The target is the Microcin J25-processing protein McjB C-terminal domain-containing protein from Shewanella.

Target sequence: MIFSKRVRAVFQNDRAKIDLPFFSGFPKNSCRGASIFLGYLLNARFPDSMIELIHGSNRYKNEHHYWLEVDGYIFDITADQFDQFSSPIYASLANPLQTYFSVIERSCVTKSYMGYALEETLKSDILRNLNVLLSSCKMPF

Starting antibody Fv, with heavy chain (HC) and light chain (LC) each numbered sequentially: VH: QVQLVQSGAEVKKPGASVKVSCKAFGYTFTSYSIHWVRQAPGQGLEWVGWIYPGDGDNNYAQKFQGRVTMTRDTSISTAYMELSRLRSDDTAVYYCARDSKLRDNFPIWGQGTMVTVSS VL: DIQMTQSPSSVSASVGDRVTIACRASESIEKNANWYQQRPGKAPQLLIYAASYLQSGVPSRFSGSGSGTDFTLTINSLQPEDFATYYCQQSDAEPPTFGGGTKLEIK

This is the structural model for those sequences.
């Protein structure tokens, strides 16, 4: 959870330096890109973890949302774009999102990253920049 | 099965250094942070810092900045904590603890290492 | 840093009693509260995580509750092995911080 909070802080505080679609308005409308790149960073850090990108839909509202399941725990670093959440969701055993979004697709995060519609060199450049920003983002206690 | 085994008790003089080891068994050492928590005699638990064995990244409590160094040797699944410029109020049991990976609590603890600092 | 304030600092009780221990966070930690048992001369052991979930192997007489800033650990029908010191710990933010502890003593 702490590593994921660091990634969220980089997304929030350095969003102008991140070349992902819709990131100027993070966390709004950024759930897919944020979840895929968080999941890929988590996979690099925890290579033995099962990490899935979850695509949820509310068909009555024509709304879509993306989040992660990591070893059965819920990570939704853009959940606070919705009024009923005051903060992101980290490592939750409960899935409050299933009452509103029906899961329509699950895919392993590496496959979702490969299928994400950006040029491969751009994805690599974004990851490189995120790793630099994460290395400079150590919080003193 | 999952287990942390620490080095034995140490007696040190003020101004010296101590290096405590924590050997991991039964899990992928590089996938979980190792935290160090100390407990002075009759006192509560005080967090010292963590190391992530996967890449050697670490962070220390402000109180210990400049005096503590956390390292690891992945070839023997062992984490280390070195505390320098010891003083009598560093007398404590030092625990290593493995985190829960994703939830940042401590399900696995070493047996503790007593470090006594006396003149 | 998030401060964790535990109360009481000690409690005397008898085998078979029900005991409740409180922990308060200085700011909301949602459900990111954890409870540990430490027997004399031993390392702490995780009892409860995510405010209310029992760690594997923990007897069902232990329960946790709370959200936001106020959390409780309850031990129903105390056993001789339950006389120990109990700590809460928040896992919401770095640095992780512990309560001051509650010593449970035999009456």
């Amino acid at each position: 959870m702490i590593f994921s909070k660091r990634v969220r802080a980089v997304f929030q505080n350095d969003r102008a330096k991140i070349d992902l679609p819709f990131f100027s308005g993070f966390p709004k409308n950024s759930c897919r890109g944020a979840s895929i790149f968080l999941g890929y960073l988590l996979n690099a850090r925890f290579p033995d973890s099962m990490i899935e990108l979850i695509h949820g839909s509310n068909r009555y509202k024509n709304e879509h949302h993306y989040w992660l399941e990591v070893d059965g725990y819920i990570f939704d670093i853009t959940a606070d774009q919705f009024d009923q959440f005051s903060s992101p969701i980290y490592a939750s055993l409960a899935n409050p999102l299933q009452t509103y979004f029906s899961v329509i697709e699950r895919s392993c995060v590496t496959k979702s990253y490969m299928g994400y519609a950006l040029e491969e060199t751009l994805k690599s450049d974004i990851l490189r920049n995120l790793n630099v920003l994460l290395s400079s983002c150590k919080m003193p206690f | 099965q999952v287990q942390l085994v620490q080095s034995g008790a140490e007696v040190k003089k003020p101004g010296a250094s101590v290096k405590v080891s924590c050997k991991a068994f039964g899990y992928t050492f590089t996938s979980y942070s190792i935290h160090w928590v100390r407990q002075a005699p009759g006192q509560g638990l005080e967090w010292v810092g963590w190391i992530y064995p996967g890449d050697g990244d670490n962070n220390y409590a402000q109180k210990f900045q400049g005096r503590v160094t956390m390292t690891r040797d992945t070839s023997i699944s062992t984490a280390y904590m070195e505390l320098s410029r010891l003083r009598s109020d560093d007398t404590a049991v030092y625990y290593c603890a493995r985190d829960s990976k994703l939830r940042d609590n401590f399900p696995i603890w070493g047996q503790g290492t007593m470090v006594t600092v006396s003149s | 840093d998030i401060q964790m304030t535990q109360s009481p600092s000690s409690v005397s009780a008898s085998v078979g009693d029900r005991v409740t221990i409180a922990c308060r966070a200085s700011e909301s930690i949602e459900k990111n509260a954890n409870w540990y048992q430490q027997r004399p001369g031993k390392a702490p052991q995780l009892l409860i995580y995510a405010a209310s979930y029992l760690q594997s192997g923990v007897p069902s007489r232990f329960s946790g509750s709370g959200s936001g800033t106020d959390f409780t650990l309850t031990i129903n029908s105390l056993q001789p092995e339950d006389f120990a010191t109990y700590y809460c710990q928040q896992s919401d933010a770095e640095p992780p911080t512990f309560g001051g502890g509650t010593k449970l003593e035999i009456k």

All structures and binding effects here are predicted by computation, not measured in a laboratory.

## Mutant 1

What does HC D104Q, in CDR-H3, do to the starting design?

Computed binding goes up, and this mutant becomes the reference, the design on which further mutations are made. HC Asp104 lies against target Met1 and Ile2 and hydrogen-bonds to their backbone. Glutamine keeps only the Ile2 packing, while HC Asp57 gains a salt bridge to target Arg45. A neutral side chain may cost less to shield from water here.

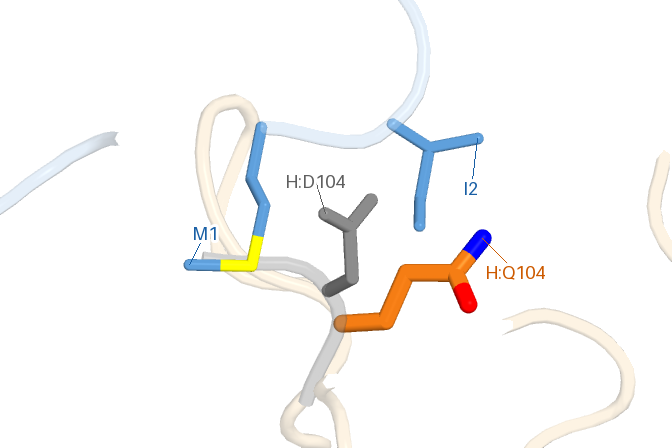
HC D104Q beside target Met1 and Ile2, with the old side chain gray, the new one orange and target residues blue. The close-ups each come from a single predicted structure, whose polar contacts are dashed; a bond that most other predictions lack is treated as absent in the text.

## Mutant 2

How do HC K101H in CDR-H3 and LC A93I in CDR-L3 fare together?

They score far below the reference and are dropped. HC Lys101 rests on target Phe46, pairs with Asp48 and hydrogen-bonds to Ser49, whereas LC Ala93 only grazes target Ile2. The mutant cannot be placed reliably on the target. Shorter, mostly neutral histidine plausibly fails to replace lysine, but neither mutation is isolated.

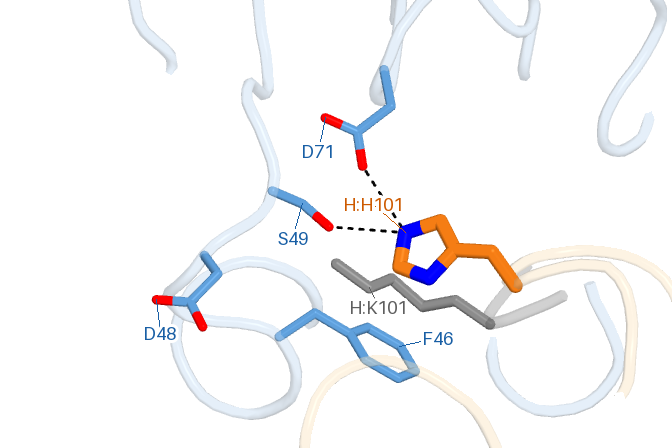
HC K101H with target Phe46, Asp48, Ser49 and Asp71.

## Mutant 3

What follows from LC N32L in CDR-L1?

Computed binding goes down sharply, so asparagine stays. Both side chains pack against target Met1, but the mutant loses the hydrogen bond from LC Glu30 to target Ser87. Leucine may disturb the loop, though the contacts hardly explain so large a fall.

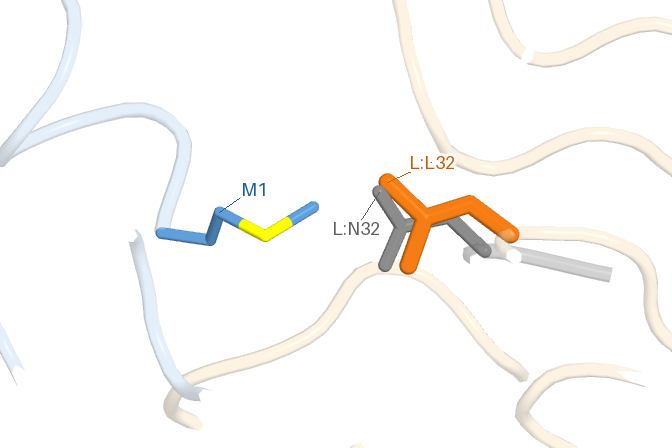
LC N32L next to target Met1.

## Mutant 4

Where does HC S31N in CDR-H1, combined with HC Q104S, rank?

It scores below the reference, which stands. HC Asn31 keeps serine's hydrogen bond to target Asp48 and adds packing, but HC Lys101 loses its salt bridge to that residue. HC Ser104 scarcely reaches target Ile2, where glutamine packs. Either loss could outweigh the gains, which include HC Arg103 settling against target Met1.

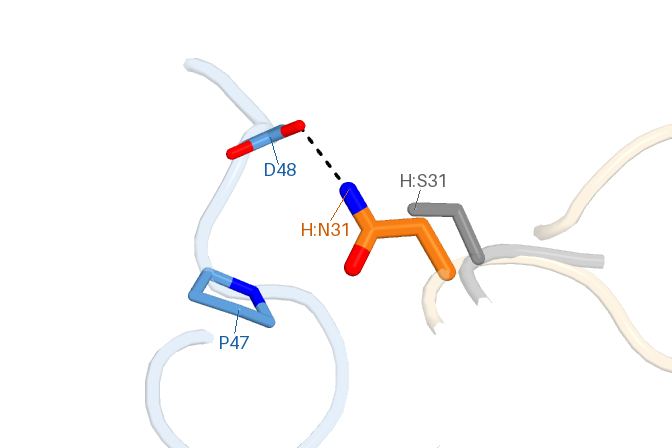
HC S31N with target Pro47 and Asp48.

## Mutant 5

What happens when CDR-H2 takes HC W50S and HC Y52F?

Computed binding goes up, and both mutations enter the reference. HC Trp50 only brushes target Arg45, and serine makes no lasting contact. HC Phe52 gives up tyrosine's hydrogen bond to the target Arg45 backbone but still packs against Arg45 and Phe46, suggesting that the ring matters more than the hydroxyl. HC Arg103 gains packing with target Met1, and HC Asp57 loses its bridge to target Arg45. Credit belongs to the pair.

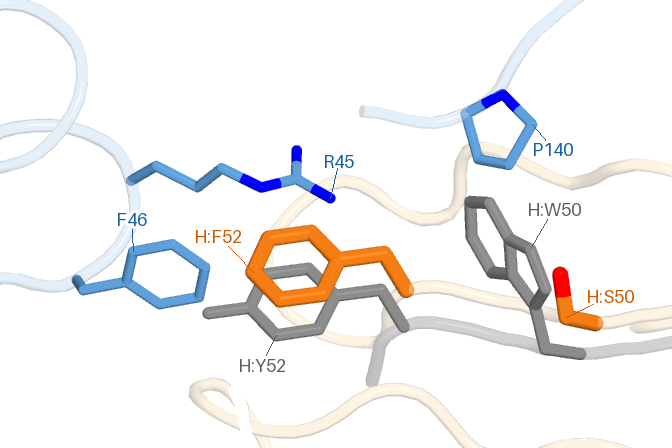
HC Y52F and HC W50S with target Arg45, Phe46 and Pro140.

## Mutant 6

How does the design respond to HC Q104W with LC D92E in CDR-L3?

It scores below the reference, and neither is kept. LC Glu92 retains aspartate's salt bridge and backbone hydrogen bond to target Lys5. HC Trp104 covers target Met1 as well as Ile2, but Met1 loses its backbone hydrogen bond with HC Leu102 and its packing with HC Arg103 and LC Asn32. The bulky ring probably crowds out these partners.

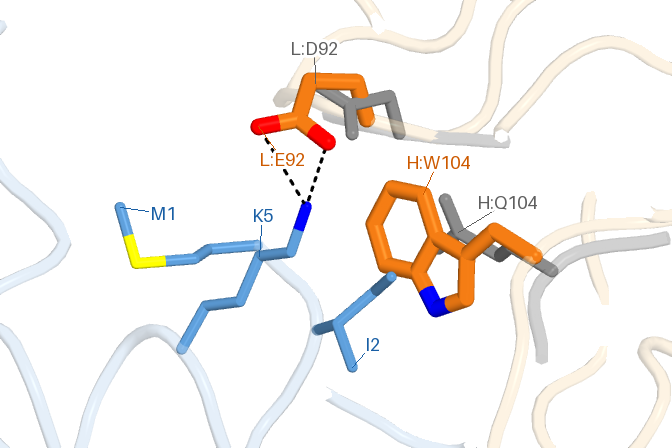
LC D92E and HC Q104W with target Met1, Ile2 and Lys5.

## Mutant 7

What is the effect of HC F52D plus LC A93M?

Computed binding goes down steeply, and the reference holds. HC Asp52 forms a salt bridge with target Arg45 but forfeits the ring's packing against Arg45 and Phe46. LC Met93, like alanine, only skims target Ile2. A charge pair seems a poor substitute for aromatic packing here, although methionine may share the blame.

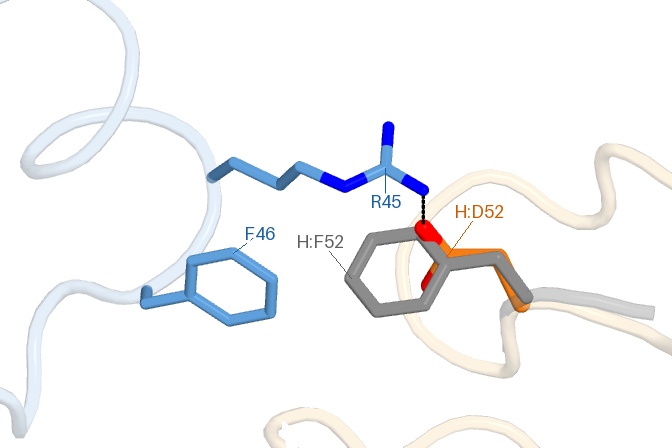
HC F52D beside target Arg45 and Phe46.

## Mutant 8

How do the neighboring mutations LC D92P and LC A93I compare with the reference?

They score below it and are set aside. Proline has neither a charge nor a backbone NH, and LC position 92 loses its salt bridge and backbone hydrogen bond to target Lys5, a likely cause. LC Ile93 trades a faint contact with target Ile2 for one with Lys5, and LC Asn32 stops packing against target Met1.

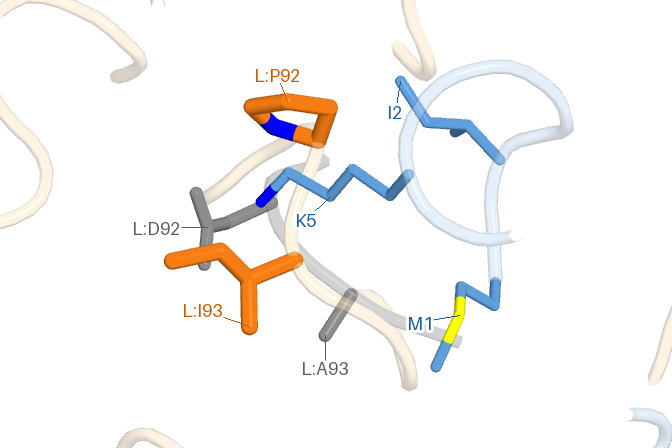
LC D92P and LC A93I with target Met1, Ile2 and Lys5.

## Mutant 9

What does LC E94Y in CDR-L3 change?

Computed binding stays about level, so glutamate remains. Tyrosine keeps the packing with target Ile2 and adds Phe141. HC Asn59 also meets target Phe141, and HC Gln104 hydrogen-bonds to the target Ile2 backbone. Extra contacts do not guarantee a predicted gain.

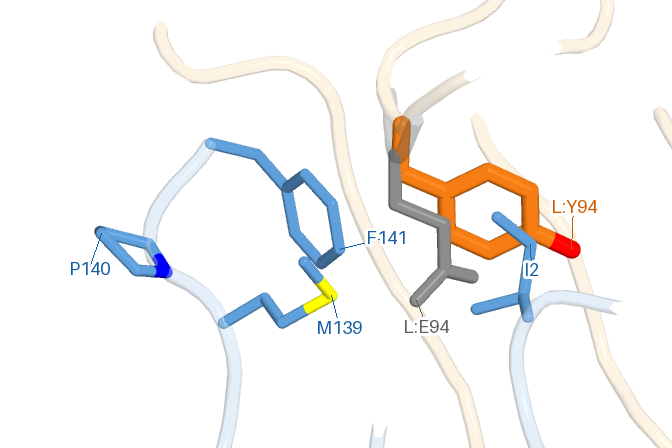
LC E94Y with target Ile2, Met139, Pro140 and Phe141.

## Mutant 10

What comes of HC D55G in CDR-H2?

The mutant roughly ties with the reference and is not adopted. HC Asp55 has only a glancing contact with target Arg45, and glycine has no persistent one, so there may be little to lose. HC Asp57 regains its bridge to target Arg45, while HC Arg103 loses its packing with target Met1.

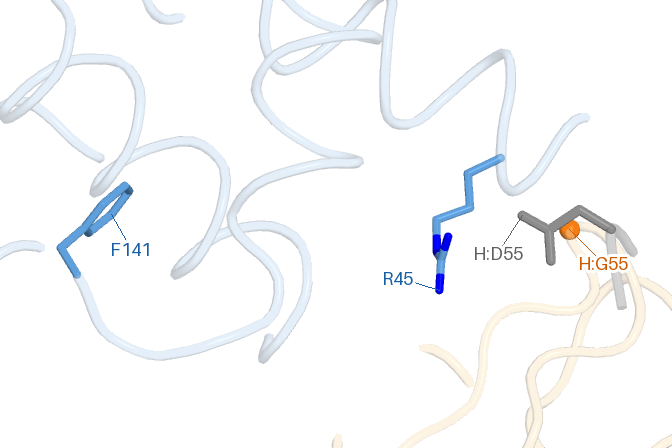
HC D55G with target Arg45 and Phe141.

## Mutant 11

How does HC S31N fare alongside HC N58K in CDR-H2?

Computed binding is essentially unchanged, and the reference stays. HC Asn31 preserves the hydrogen bond to target Asp48. HC Lys58 gains a backbone hydrogen bond to target Lys138, where asparagine has no stable contact, and HC Asp57 pairs with target Arg45. This hints that HC Q104S is the costly part of mutant 4.

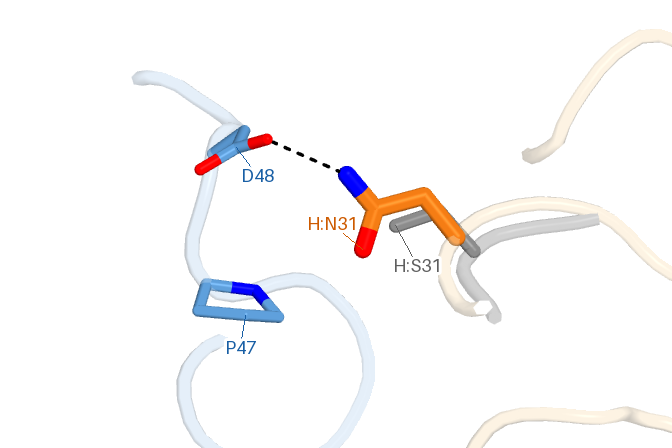
HC S31N near target Pro47 and Asp48.

## Mutant 12

What results from HC S31H with HC L102M in CDR-H3?

The pair scores about even with the reference and is left out. HC His31 keeps the hydrogen bond to target Asp48 and adds packing there and against Pro47. HC Met102 reproduces leucine's backbone hydrogen bond with target Met1 and its contacts with Phe46, Val70, Tyr73 and Phe75. This patch appears to accept different hydrophobic shapes.

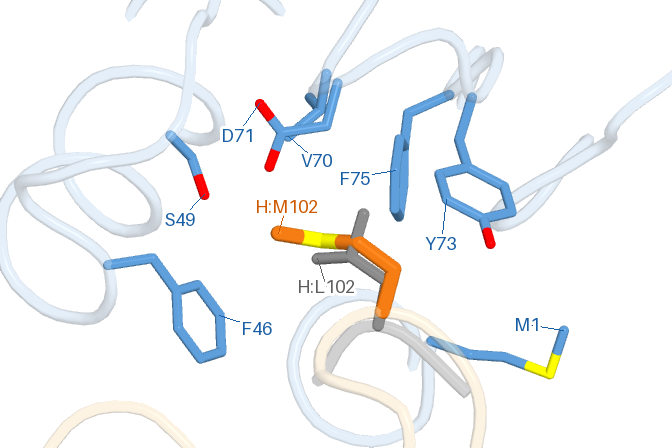
HC L102M among target Met1, Phe46, Val70, Tyr73 and Phe75.

## Mutant 13

Where do HC R103W, in CDR-H3, and LC A93E leave the design?

It scores far below the reference, and both are discarded. HC Arg103 packs against target Met1 and Ala91 and hydrogen-bonds to the Ala91 backbone. Tryptophan contacts target Tyr73 and Ala91 without that bond, and HC Leu102 loses its packing with target Phe46. These losses may explain the fall, though LC Glu93, still only grazing target Ile2, adds a charge that could contribute.

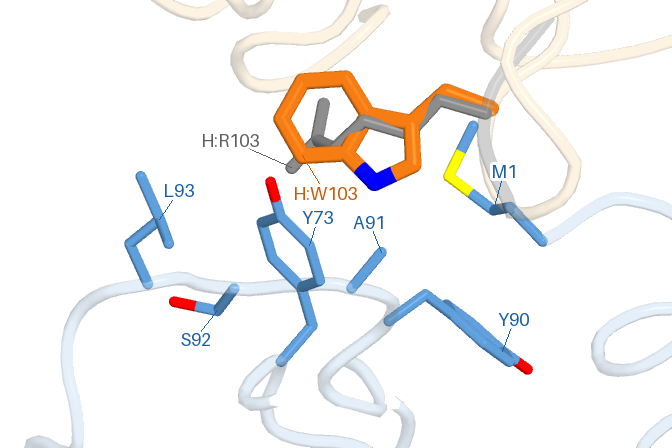
HC R103W with target Met1, Tyr73 and Tyr90 through Leu93.

## Mutant 14

What do HC F52Q and HC R103Y do in combination?

Computed binding goes far down, leaving the reference in place. No dependable bound arrangement emerges, so the new contacts are unknown. The mutations remove the ring that meets target Arg45 and Phe46 and the arginine that bonds to target Ala91, and either could be responsible.

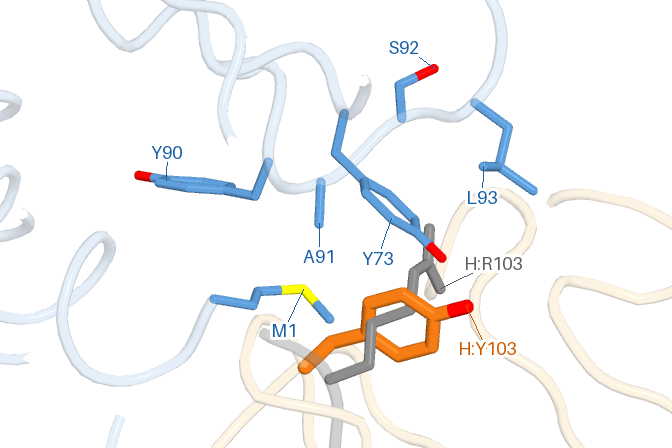
HC R103Y with target Met1, Tyr73 and Tyr90 through Leu93.

## Mutant 15

How does HC L102F perform with LC S91E in CDR-L3?

The mutant scores above the reference and replaces it. HC Phe102 keeps the backbone hydrogen bond with target Met1 and the packing with Phe46, Val70, Tyr73 and Phe75, and also reaches Asp71. HC Arg103 loses its packing with target Ala91. LC Glu91, like serine, only brushes target Met1 and Ile2. The larger ring may fill the patch better, but its effect is not separated from glutamate's.

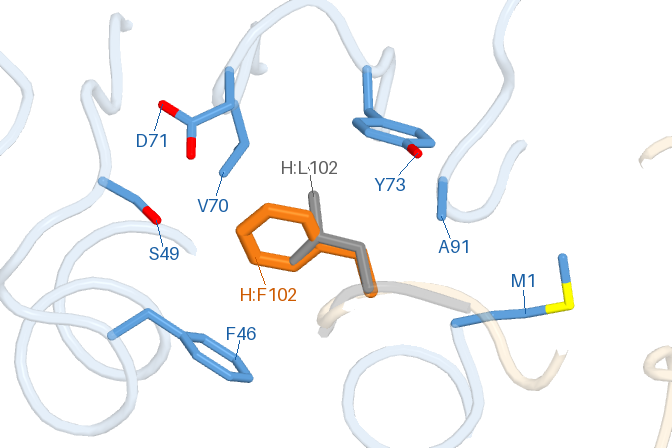
HC L102F among target Met1, Phe46, Val70, Asp71 and Tyr73.

## Mutant 16

What happens with HC N59S in CDR-H2 and LC D92N?

Computed binding holds about steady, and neither is carried forward. HC Ser59 loses asparagine's hydrogen bond to target Arg6 and just skims Lys138. LC Asn92 keeps the backbone hydrogen bond to target Lys5 and replaces the salt bridge with a hydrogen bond, so the charge seems dispensable in this pairing.

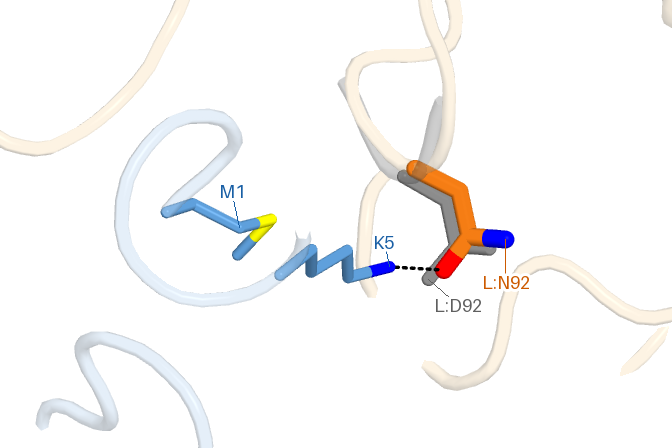
LC D92N beside target Met1 and Lys5.

## What this target wants

The best design is mutant 15, which carries HC W50S, Y52F, L102F and D104Q with LC S91E. Its computed binding is far above that of the start, and its interface is confidently predicted.

Final sequence: VH: QVQLVQSGAEVKKPGASVKVSCKAFGYTFTSYSIHWVRQAPGQGLEWVGSIFPGDGDNNYAQKFQGRVTMTRDTSISTAYMELSRLRSDDTAVYYCARDSKFRQNFPIWGQGTMVTVSS VL: DIQMTQSPSSVSASVGDRVTIACRASESIEKNANWYQQRPGKAPQLLIYAASYLQSGVPSRFSGSGSGTDFTLTINSLQPEDFATYYCQQEDAEPPTFGGGTKLEIK

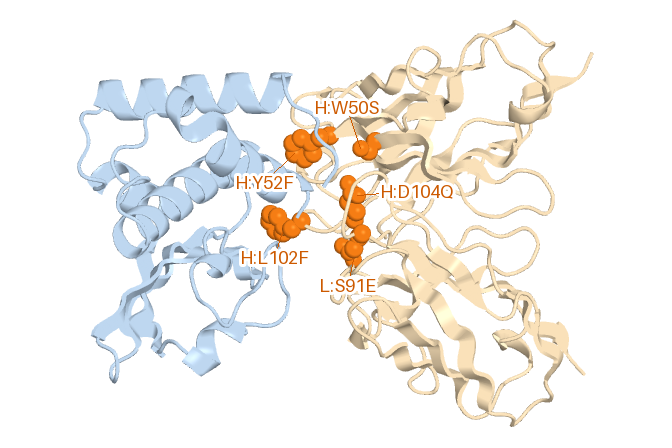
The final complex, with the target pale blue, the binder pale orange and side chains that differ from the start as orange spheres.

The predictions favor an interface built around CDR-H3. HC 102 suits a large hydrophobic residue, phenylalanine in the best design, against target Phe46, Val70, Tyr73 and Phe75, with its backbone bonded to Met1. Long, positive side chains flank it: HC Lys101 reaches target Ser49 and a nearby aspartate (Asp71 in the final model), and HC Arg103 bonds to the target Ala91 backbone. HC 104 does best with neutral, medium-sized glutamine against target Ile2.

Around this core, the predictions favor an aromatic ring at HC 52 against target Arg45 and Phe46, asparagine at LC 32 beside target Met1, and a polar residue at LC 92 that keeps its backbone bond to target Lys5. HC 31, 55, 58 and 59 and LC 94 look more tolerant.

They disfavor leucine at LC 32 and, on the less certain evidence of paired mutations, replacing HC Lys101 or Arg103, removing the HC 52 ring, placing a very small or bulky residue at HC 104, and proline at LC 92.